# Side-chain swaps in an antibody Fv against a bacterial DUF3601 domain-containing protein

Target sequence: MSRFEVGKCYRVKKSFTALRDKFETGELLTYKESAYSRYDGITGHIFRDETPSTRVWDIYDGDTPDFGDLFEEVR

Starting Fv (heavy chain H:, light chain L:, each numbered sequentially): VH: QVQLQQSGAELVRPGASVTLSCKASGYGFFIFFIHWVKQTPVHGLEWIGTITLIFEKIAYNQKFKGKAILTAGKSSSTAYMELRSLTSEDSAVYYCTGGEDIAAYWGQGTLVTVSA VL: DVVMTQTPLSLPVSLGDQASISCRSSQSIVDIFGDTQLHWYLQKPGQSPNLLIYKVSNRYSGVPDRFSGSGSGTDFTLKISRVEAEDLGVYFCSQQVRLPLTFGGGTKLEIK

The structures and binding effects described here, however plausible, were computed rather than measured.

## Step 1: H:Phe30 to Gly and L:Phe33 to Leu

When H:Phe30 went to Gly and L:Phe33 to Leu, predicted binding fell sharply. In CDR-H1, H:Phe30 had rested on the target's strand residues Thr54 and Val56, and glycine had no side chain to cover them. In CDR-L1, leucine only grazed target Tyr36, where phenylalanine had packed. Contacts also shifted elsewhere, with H:Phe32 replacing H:Ile31 against target Ala35. Either loss of aromatic surface could have contributed, and the starting design remained the baseline.

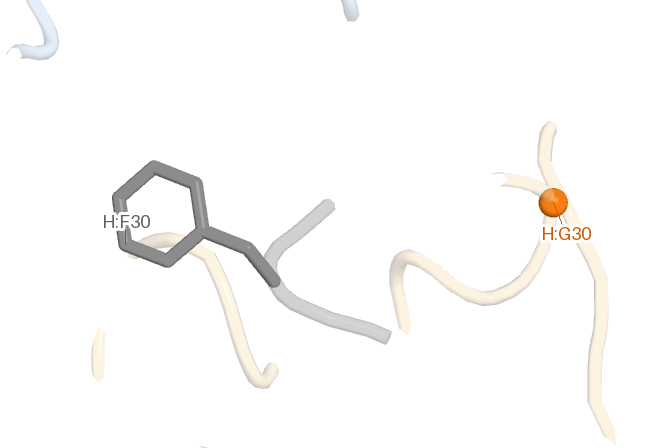
H:Phe30 to Gly, with the old binder laid onto the new pose and no target residue near enough to draw; close-ups show old side chains gray, new ones orange and target residues blue. In every panel, a dashed line is a polar contact in that particular model; a bond that most other predictions lack is treated as absent in the text.

## Step 2: L:Phe33 to His and L:Val97 to Leu

The predicted outcome for L:Phe33 to His with L:Val97 to Leu was a gain over the baseline. Histidine gave up the packing against target Tyr36, while leucine in CDR-L3 merely brushed target Arg38 and Tyr39, as valine had. The contacts did not explain the gain, but suggested that a phenylalanine at L:33 was dispensable. Both swaps entered the baseline.

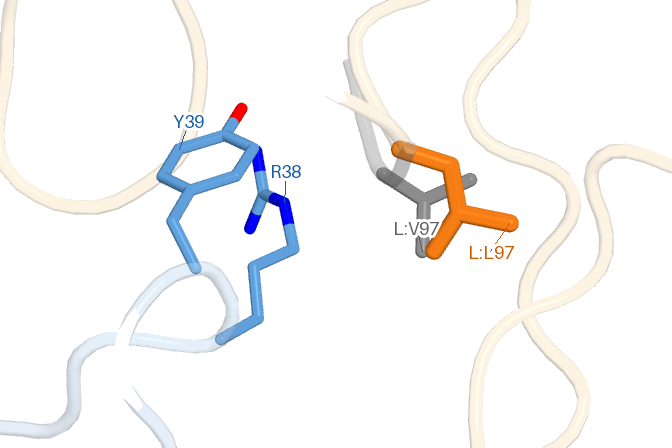
L:Val97 to Leu beside target Arg38 and Tyr39.

## Step 3: L:Gln37 to Trp and L:Leu97 to Val

Swapping L:Gln37 to Trp and L:Leu97 to Val weakened predicted binding. The large CDR-L1 tryptophan lay against target Arg38, which glutamine had hardly reached, and L:97 stayed peripheral. However, H:Asp101 lost its salt bridge to that arginine, and H:Tyr27 lost a hydrogen bond to target Glu33. The new packing may have come at the expense of a more valuable charge pair. Neither swap was kept.

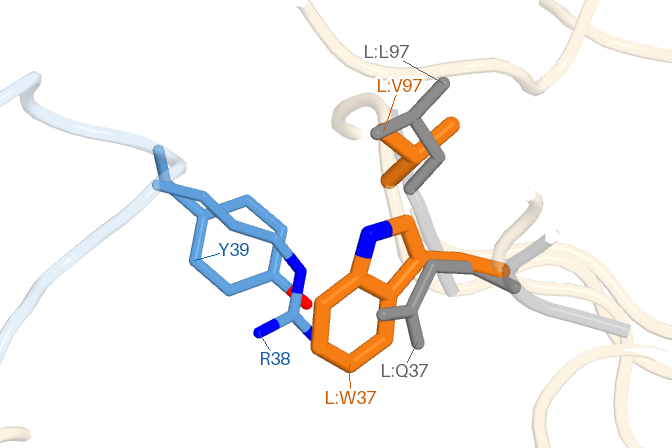
L:Gln37 to Trp and L:Leu97 to Val, with target Arg38 and Tyr39.

## Step 4: H:Glu56 to Gly, H:Ile102 to Glu and L:Gln37 to Trp

Once H:Glu56 became Gly, H:Ile102 Glu and L:Gln37 Trp, the predicted interaction was severely undermined. The variant could not be placed reliably, so its contacts were unknown. Glycine removed the CDR-H2 carboxylate that had formed a salt bridge with target Arg20. The other swaps put charge and bulk at positions bordering target Arg38. Any of these might have hurt, and the baseline stood.

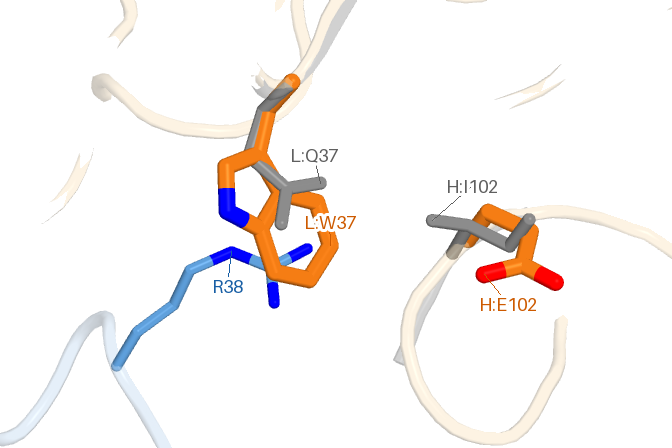
L:Gln37 to Trp and H:Ile102 to Glu near target Arg38, laid onto the earlier pose.

## Step 5: H:Phe55 to Ile, H:Asp101 to Gly and L:Leu97 to Asn

With H:Phe55 changed to Ile, H:Asp101 to Gly and L:Leu97 to Asn, predicted binding dropped steeply, leaving no trustworthy pose. H:Phe55 had spread its CDR-H2 ring over target Ser37, Ile42, Thr43 and Gly44, a surface that branched isoleucine would probably cover poorly. H:Asp101 in CDR-H3 had held target Arg38 by a salt bridge and a backbone hydrogen bond, and glycine could not supply the charge. These seemed likelier causes than the peripheral L:97 swap. All three were discarded.

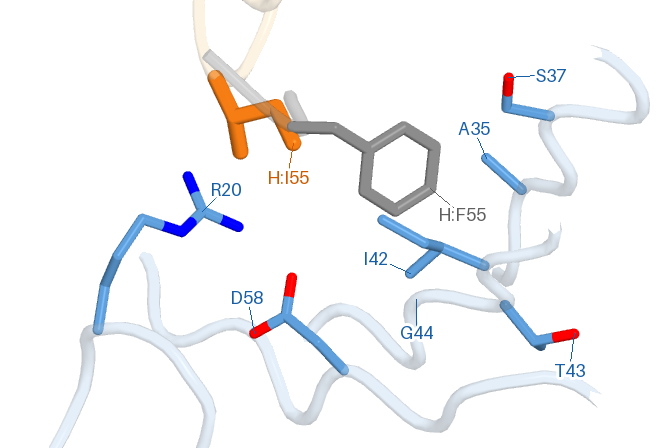
H:Phe55 to Ile laid onto the earlier pose, with target residues including Ser37, Ile42, Thr43 and Gly44.

## Step 6: H:Phe30 to Ile and L:Arg98 to Gln

For H:Phe30 to Ile with L:Arg98 to Gln, the computed result was a large loss, with the binding geometry uncertain. H:Phe30 had covered target Ile46, Thr54 and Val56, whereas L:Arg98 in CDR-L3 had only skimmed target Tyr39. Together with step 1, this suggested that the nonpolar patch needed a ring's reach, although neither step changed H:30 alone. The baseline was unchanged.

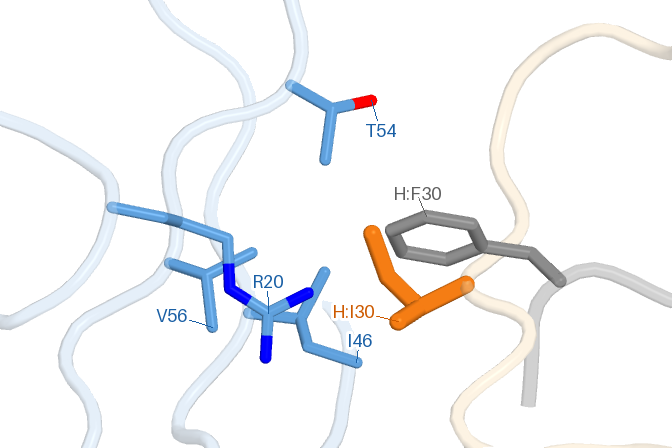
H:Phe30 to Ile, with target Arg20, Ile46, Thr54 and Val56.

## Step 7: H:Glu100 to Arg, L:Ile32 to Lys and L:Gln37 to His

Changing H:Glu100 to Arg, L:Ile32 to Lys and L:Gln37 to His greatly weakened predicted binding. The CDR-H3 glutamate had made no lasting contact, whereas arginine formed a salt bridge with target Glu33 and leaned on Ala35. L:Lys32 lost isoleucine's faint touch on target Tyr36, and L:His37 stayed at the fringe of target Arg38. The binder also sat differently, so an attractive local charge pair came with a poorer complex overall. The swaps were dropped.

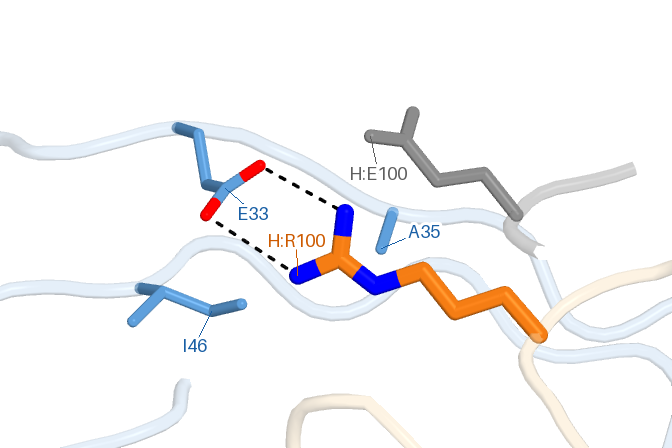
H:Glu100 to Arg, with target Glu33, Ala35 and Ile46.

## Step 8: H:Leu53 to Tyr, H:Phe55 to Arg and L:Leu97 to Phe

After H:Leu53 went to Tyr, H:Phe55 to Arg and L:Leu97 to Phe, the modelled interaction was badly undermined and no dependable pose emerged. Arginine put a flexible, charged chain where a flat ring had covered the target around Ile42 and Gly44, plausibly a poor match. The other swaps added bulk at marginal contacts, H:53 near target Arg20 and L:97 near Arg38 and Tyr39. The baseline held.

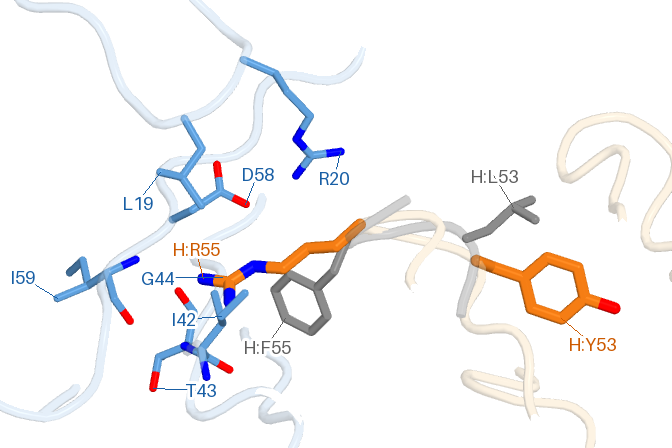
H:Phe55 to Arg and H:Leu53 to Tyr laid onto the earlier pose, with target residues including Arg20, Ile42 and Gly44.

## Step 9: L:Gln96 to Met and L:Leu97 to Asn

When L:Gln96 was swapped to Met and L:Leu97 to Asn, predicted binding stayed about level. Methionine kept the CDR-L3 backbone hydrogen bond to target Tyr39 but lost the one to Arg38, and asparagine remained peripheral. H:Phe55 and L:His33 gained packing against target Tyr36, perhaps compensating. The tolerance of L:Asn97 here pointed further toward the heavy-chain swaps in step 5. The baseline was retained.

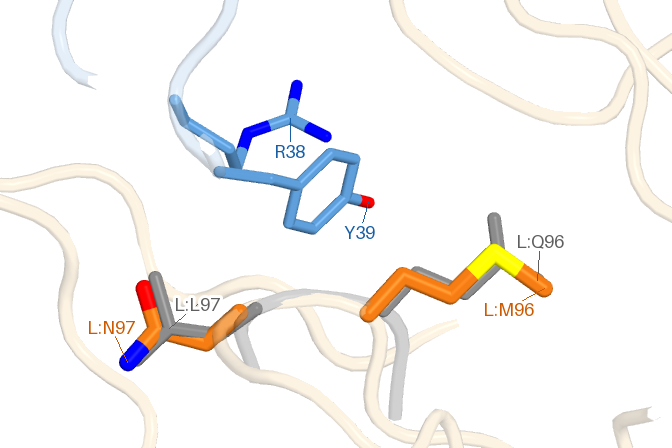
L:Gln96 to Met and L:Leu97 to Asn, with target Arg38 and Tyr39.

## Step 10: H:Thr52 to Ser and L:Gln37 to His

Against the baseline, H:Thr52 to Ser with L:Gln37 to His gave a large predicted loss and no reliable placement. H:Thr52 had lacked a stable target contact, and L:Gln37 had only grazed target Arg38, so the contacts offered little explanation. Threonine's methyl group may have helped shape CDR-H2, but that was untested. Neither swap was kept.

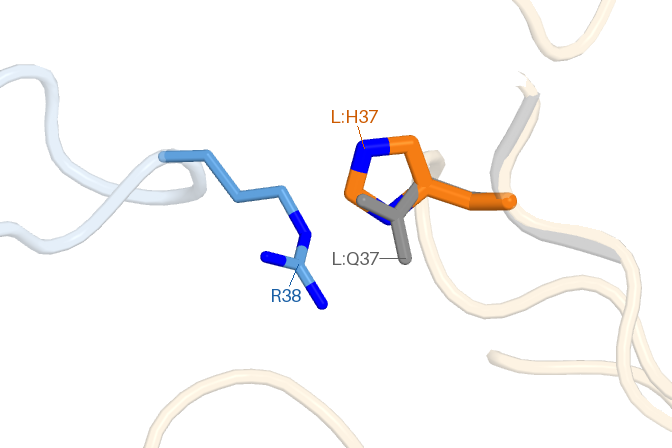
L:Gln37 to His near target Arg38, laid onto the earlier pose.

## Step 11: H:Leu53 to Val and L:Arg98 to Val

The effect of H:Leu53 to Val with L:Arg98 to Val was to strengthen predicted binding. H:Val53 lost leucine's faint contact with target Arg20, and L:Val98 skimmed target Tyr39 as arginine had. Nearby, H:Phe55 extended its packing to target Asp58, although framework H:Lys74 came close to the like-charged target Arg20. Better seating of CDR-H2, or less positive charge near the target's Arg38 loop, might have explained the gain. Both swaps joined the baseline.

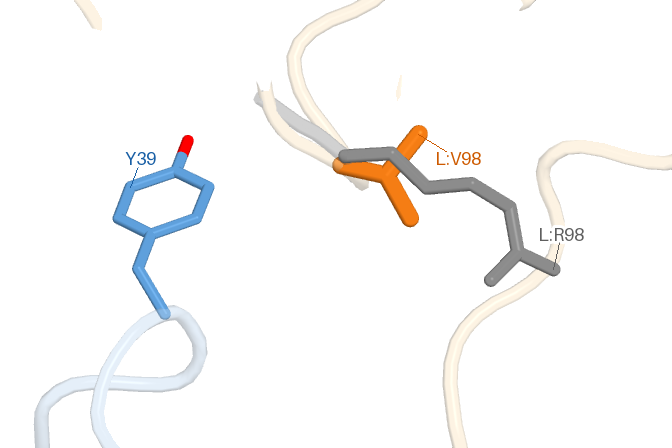
L:Arg98 to Val beside target Tyr39.

## Step 12: H:Asp101 to Gly and L:Leu101 to Val

Once H:Asp101 became Gly and L:Leu101 Val, the predicted interaction was much weaker and its geometry unresolved. Glycine again removed the carboxylate that paired with target Arg38. Valine shortened a CDR-L3 side chain that had nestled against target Tyr39. Both swaps withdrew support from the same target loop, so their effects could not be separated. The baseline stood.

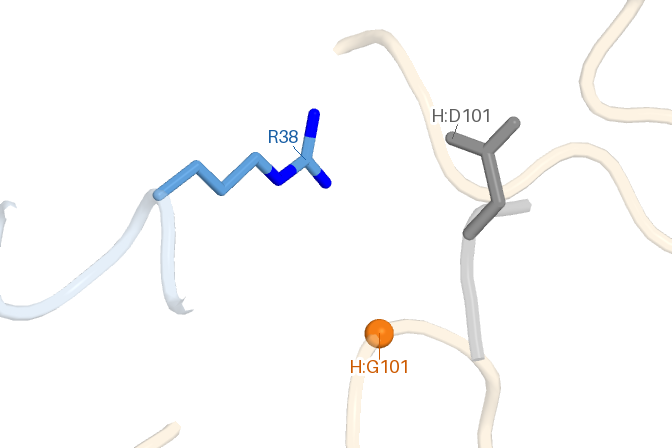
H:Asp101 to Gly beside target Arg38.

## Step 13: H:Tyr27 to Gly, L:Ile32 to Lys and L:Gln37 to His

With H:Tyr27 changed to Gly, L:Ile32 to Lys and L:Gln37 to His, predicted binding rose. Neither residue at H:27 in CDR-H1 held a steady contact in this comparison. L:Lys32 lightly reached target Tyr36 and Asp61, where isoleucine had made no lasting contact, perhaps adding weak charge attraction. L:His37 now packed against target Arg38; its smaller ring may have fitted better than tryptophan. All three entered the baseline.

The light-chain swaps had also appeared in step 7, and L:His37 in step 10. This cast suspicion on H:Arg100 and H:Ser52 in those steps, although the baseline had since changed.

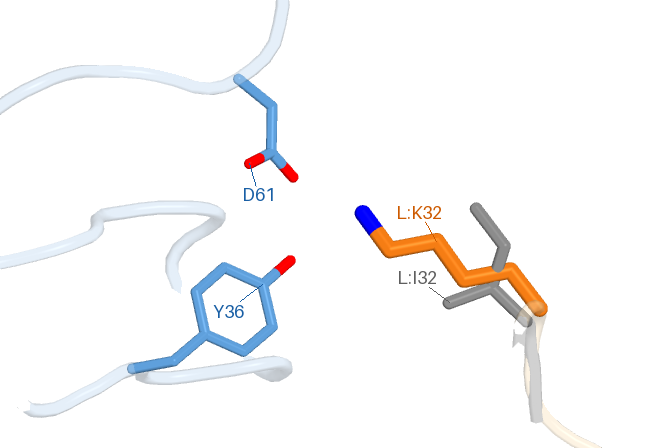
L:Ile32 to Lys, with target Tyr36 and Asp61.

## Step 14: H:Lys57 to Leu, H:Asp101 to Gln and L:Leu101 to Tyr

The computed outcome for H:Lys57 to Leu, H:Asp101 to Gln and L:Leu101 to Tyr was a heavy loss, without a credible pose. H:Lys57 in CDR-H2 had lain against target Asp40 and Ile42, and leucine removed its positive charge beside that acid. Glutamine could offer target Arg38 hydrogen bonds but no salt bridge, while tyrosine may have crowded target Tyr39. None was carried forward.

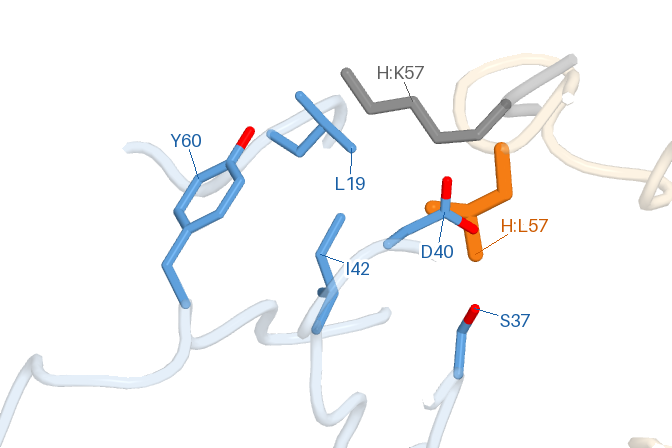
H:Lys57 to Leu laid onto the earlier pose, with target residues including Asp40 and Ile42.

## Step 15: H:Phe33 to Trp, H:Phe55 to Tyr and H:Glu56 to Asp

Swapping H:Phe33 to Trp, H:Phe55 to Tyr and H:Glu56 to Asp weakened predicted binding markedly and left the pose in doubt. Each swap was conservative, but altered an existing contact. Tryptophan enlarged the CDR-H1 ring against target Ser37 and Tyr39, tyrosine added a hydroxyl to the closely packed H:55 ring, and aspartate shortened the reach toward target Arg20. The fit may have been too snug for these changes together. The baseline remained.

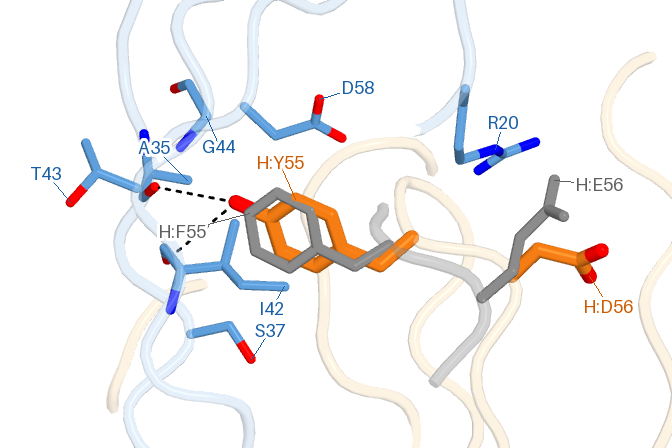
H:Phe55 to Tyr and H:Glu56 to Asp, with target residues including Arg20, Ser37, Ile42 and Asp58.

## Step 16: H:Phe55 to Leu and L:Leu101 to Pro

After H:Phe55 went to Leu and L:Leu101 to Pro, the modelled interaction was strongly undermined, with no secure placement. Leucine stayed hydrophobic but lacked the flat face that had covered target Ser37, Ile42, Thr43, Gly44 and Asp58. Proline removed the leucine against target Tyr39 and could have constrained CDR-L3. Both swaps were discarded.

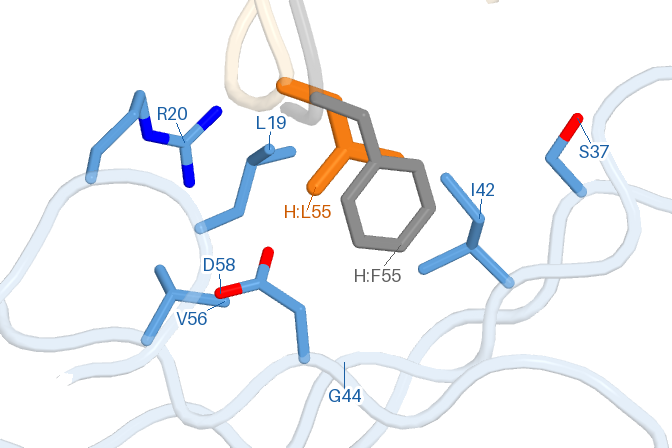
H:Phe55 to Leu laid onto the earlier pose, with target residues including Ser37, Ile42, Gly44 and Asp58.

## The final design

The step 13 design was the best overall, with a confidently modelled interface and far better predicted binding than the start. It carried H:Gly27, H:Val53, L:Lys32, L:His33, L:His37, L:Leu97 and L:Val98.

Final sequence: VH: QVQLQQSGAELVRPGASVTLSCKASGGGFFIFFIHWVKQTPVHGLEWIGTITVIFEKIAYNQKFKGKAILTAGKSSSTAYMELRSLTSEDSAVYYCTGGEDIAAYWGQGTLVTVSA VL: DVVMTQTPLSLPVSLGDQASISCRSSQSIVDKHGDTHLHWYLQKPGQSPNLLIYKVSNRYSGVPDRFSGSGSGTDFTLKISRVEAEDLGVYFCSQQLVLPLTFGGGTKLEIK

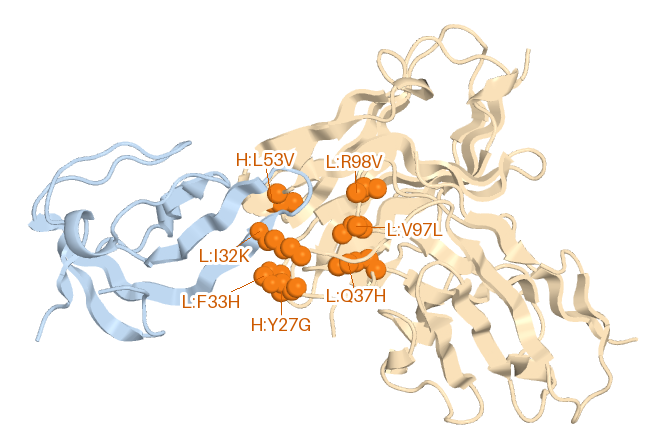
The final complex, with the target pale blue, the binder pale orange and side chains differing from the start as orange spheres.

## What this target wanted from a binder

On the target's strands, the predictions favored phenylalanine at H:30, over Ile46, Thr54 and Val56, and at H:55, over the surface around Ile42 and Gly44. Hydrophobic H:Ile31 and H:Ile54 added packing, and H:Phe33 spanned target Ser37 and Tyr39.

On the target's loops, they favored an acid at H:101 to pair with Arg38, with L:His37 alongside, and leucines at L:99 and L:101 against Tyr39. L:96 supplied backbone hydrogen bonding there. H:Thr52 hydrogen-bonded to target Asp40 in the final model, H:Lys57 lay beside that acid, and H:Glu56 met target Arg20.

Predicted gains came from swaps mostly at the rim that left this core intact. The predictions argued against replacing the core phenylalanines or L:Leu101, neutralizing H:Asp101, shortening H:Glu56, or introducing L:Trp37, H:Arg100 or H:Ser52. Since every step combined swaps, each of these single-residue preferences remained an inference.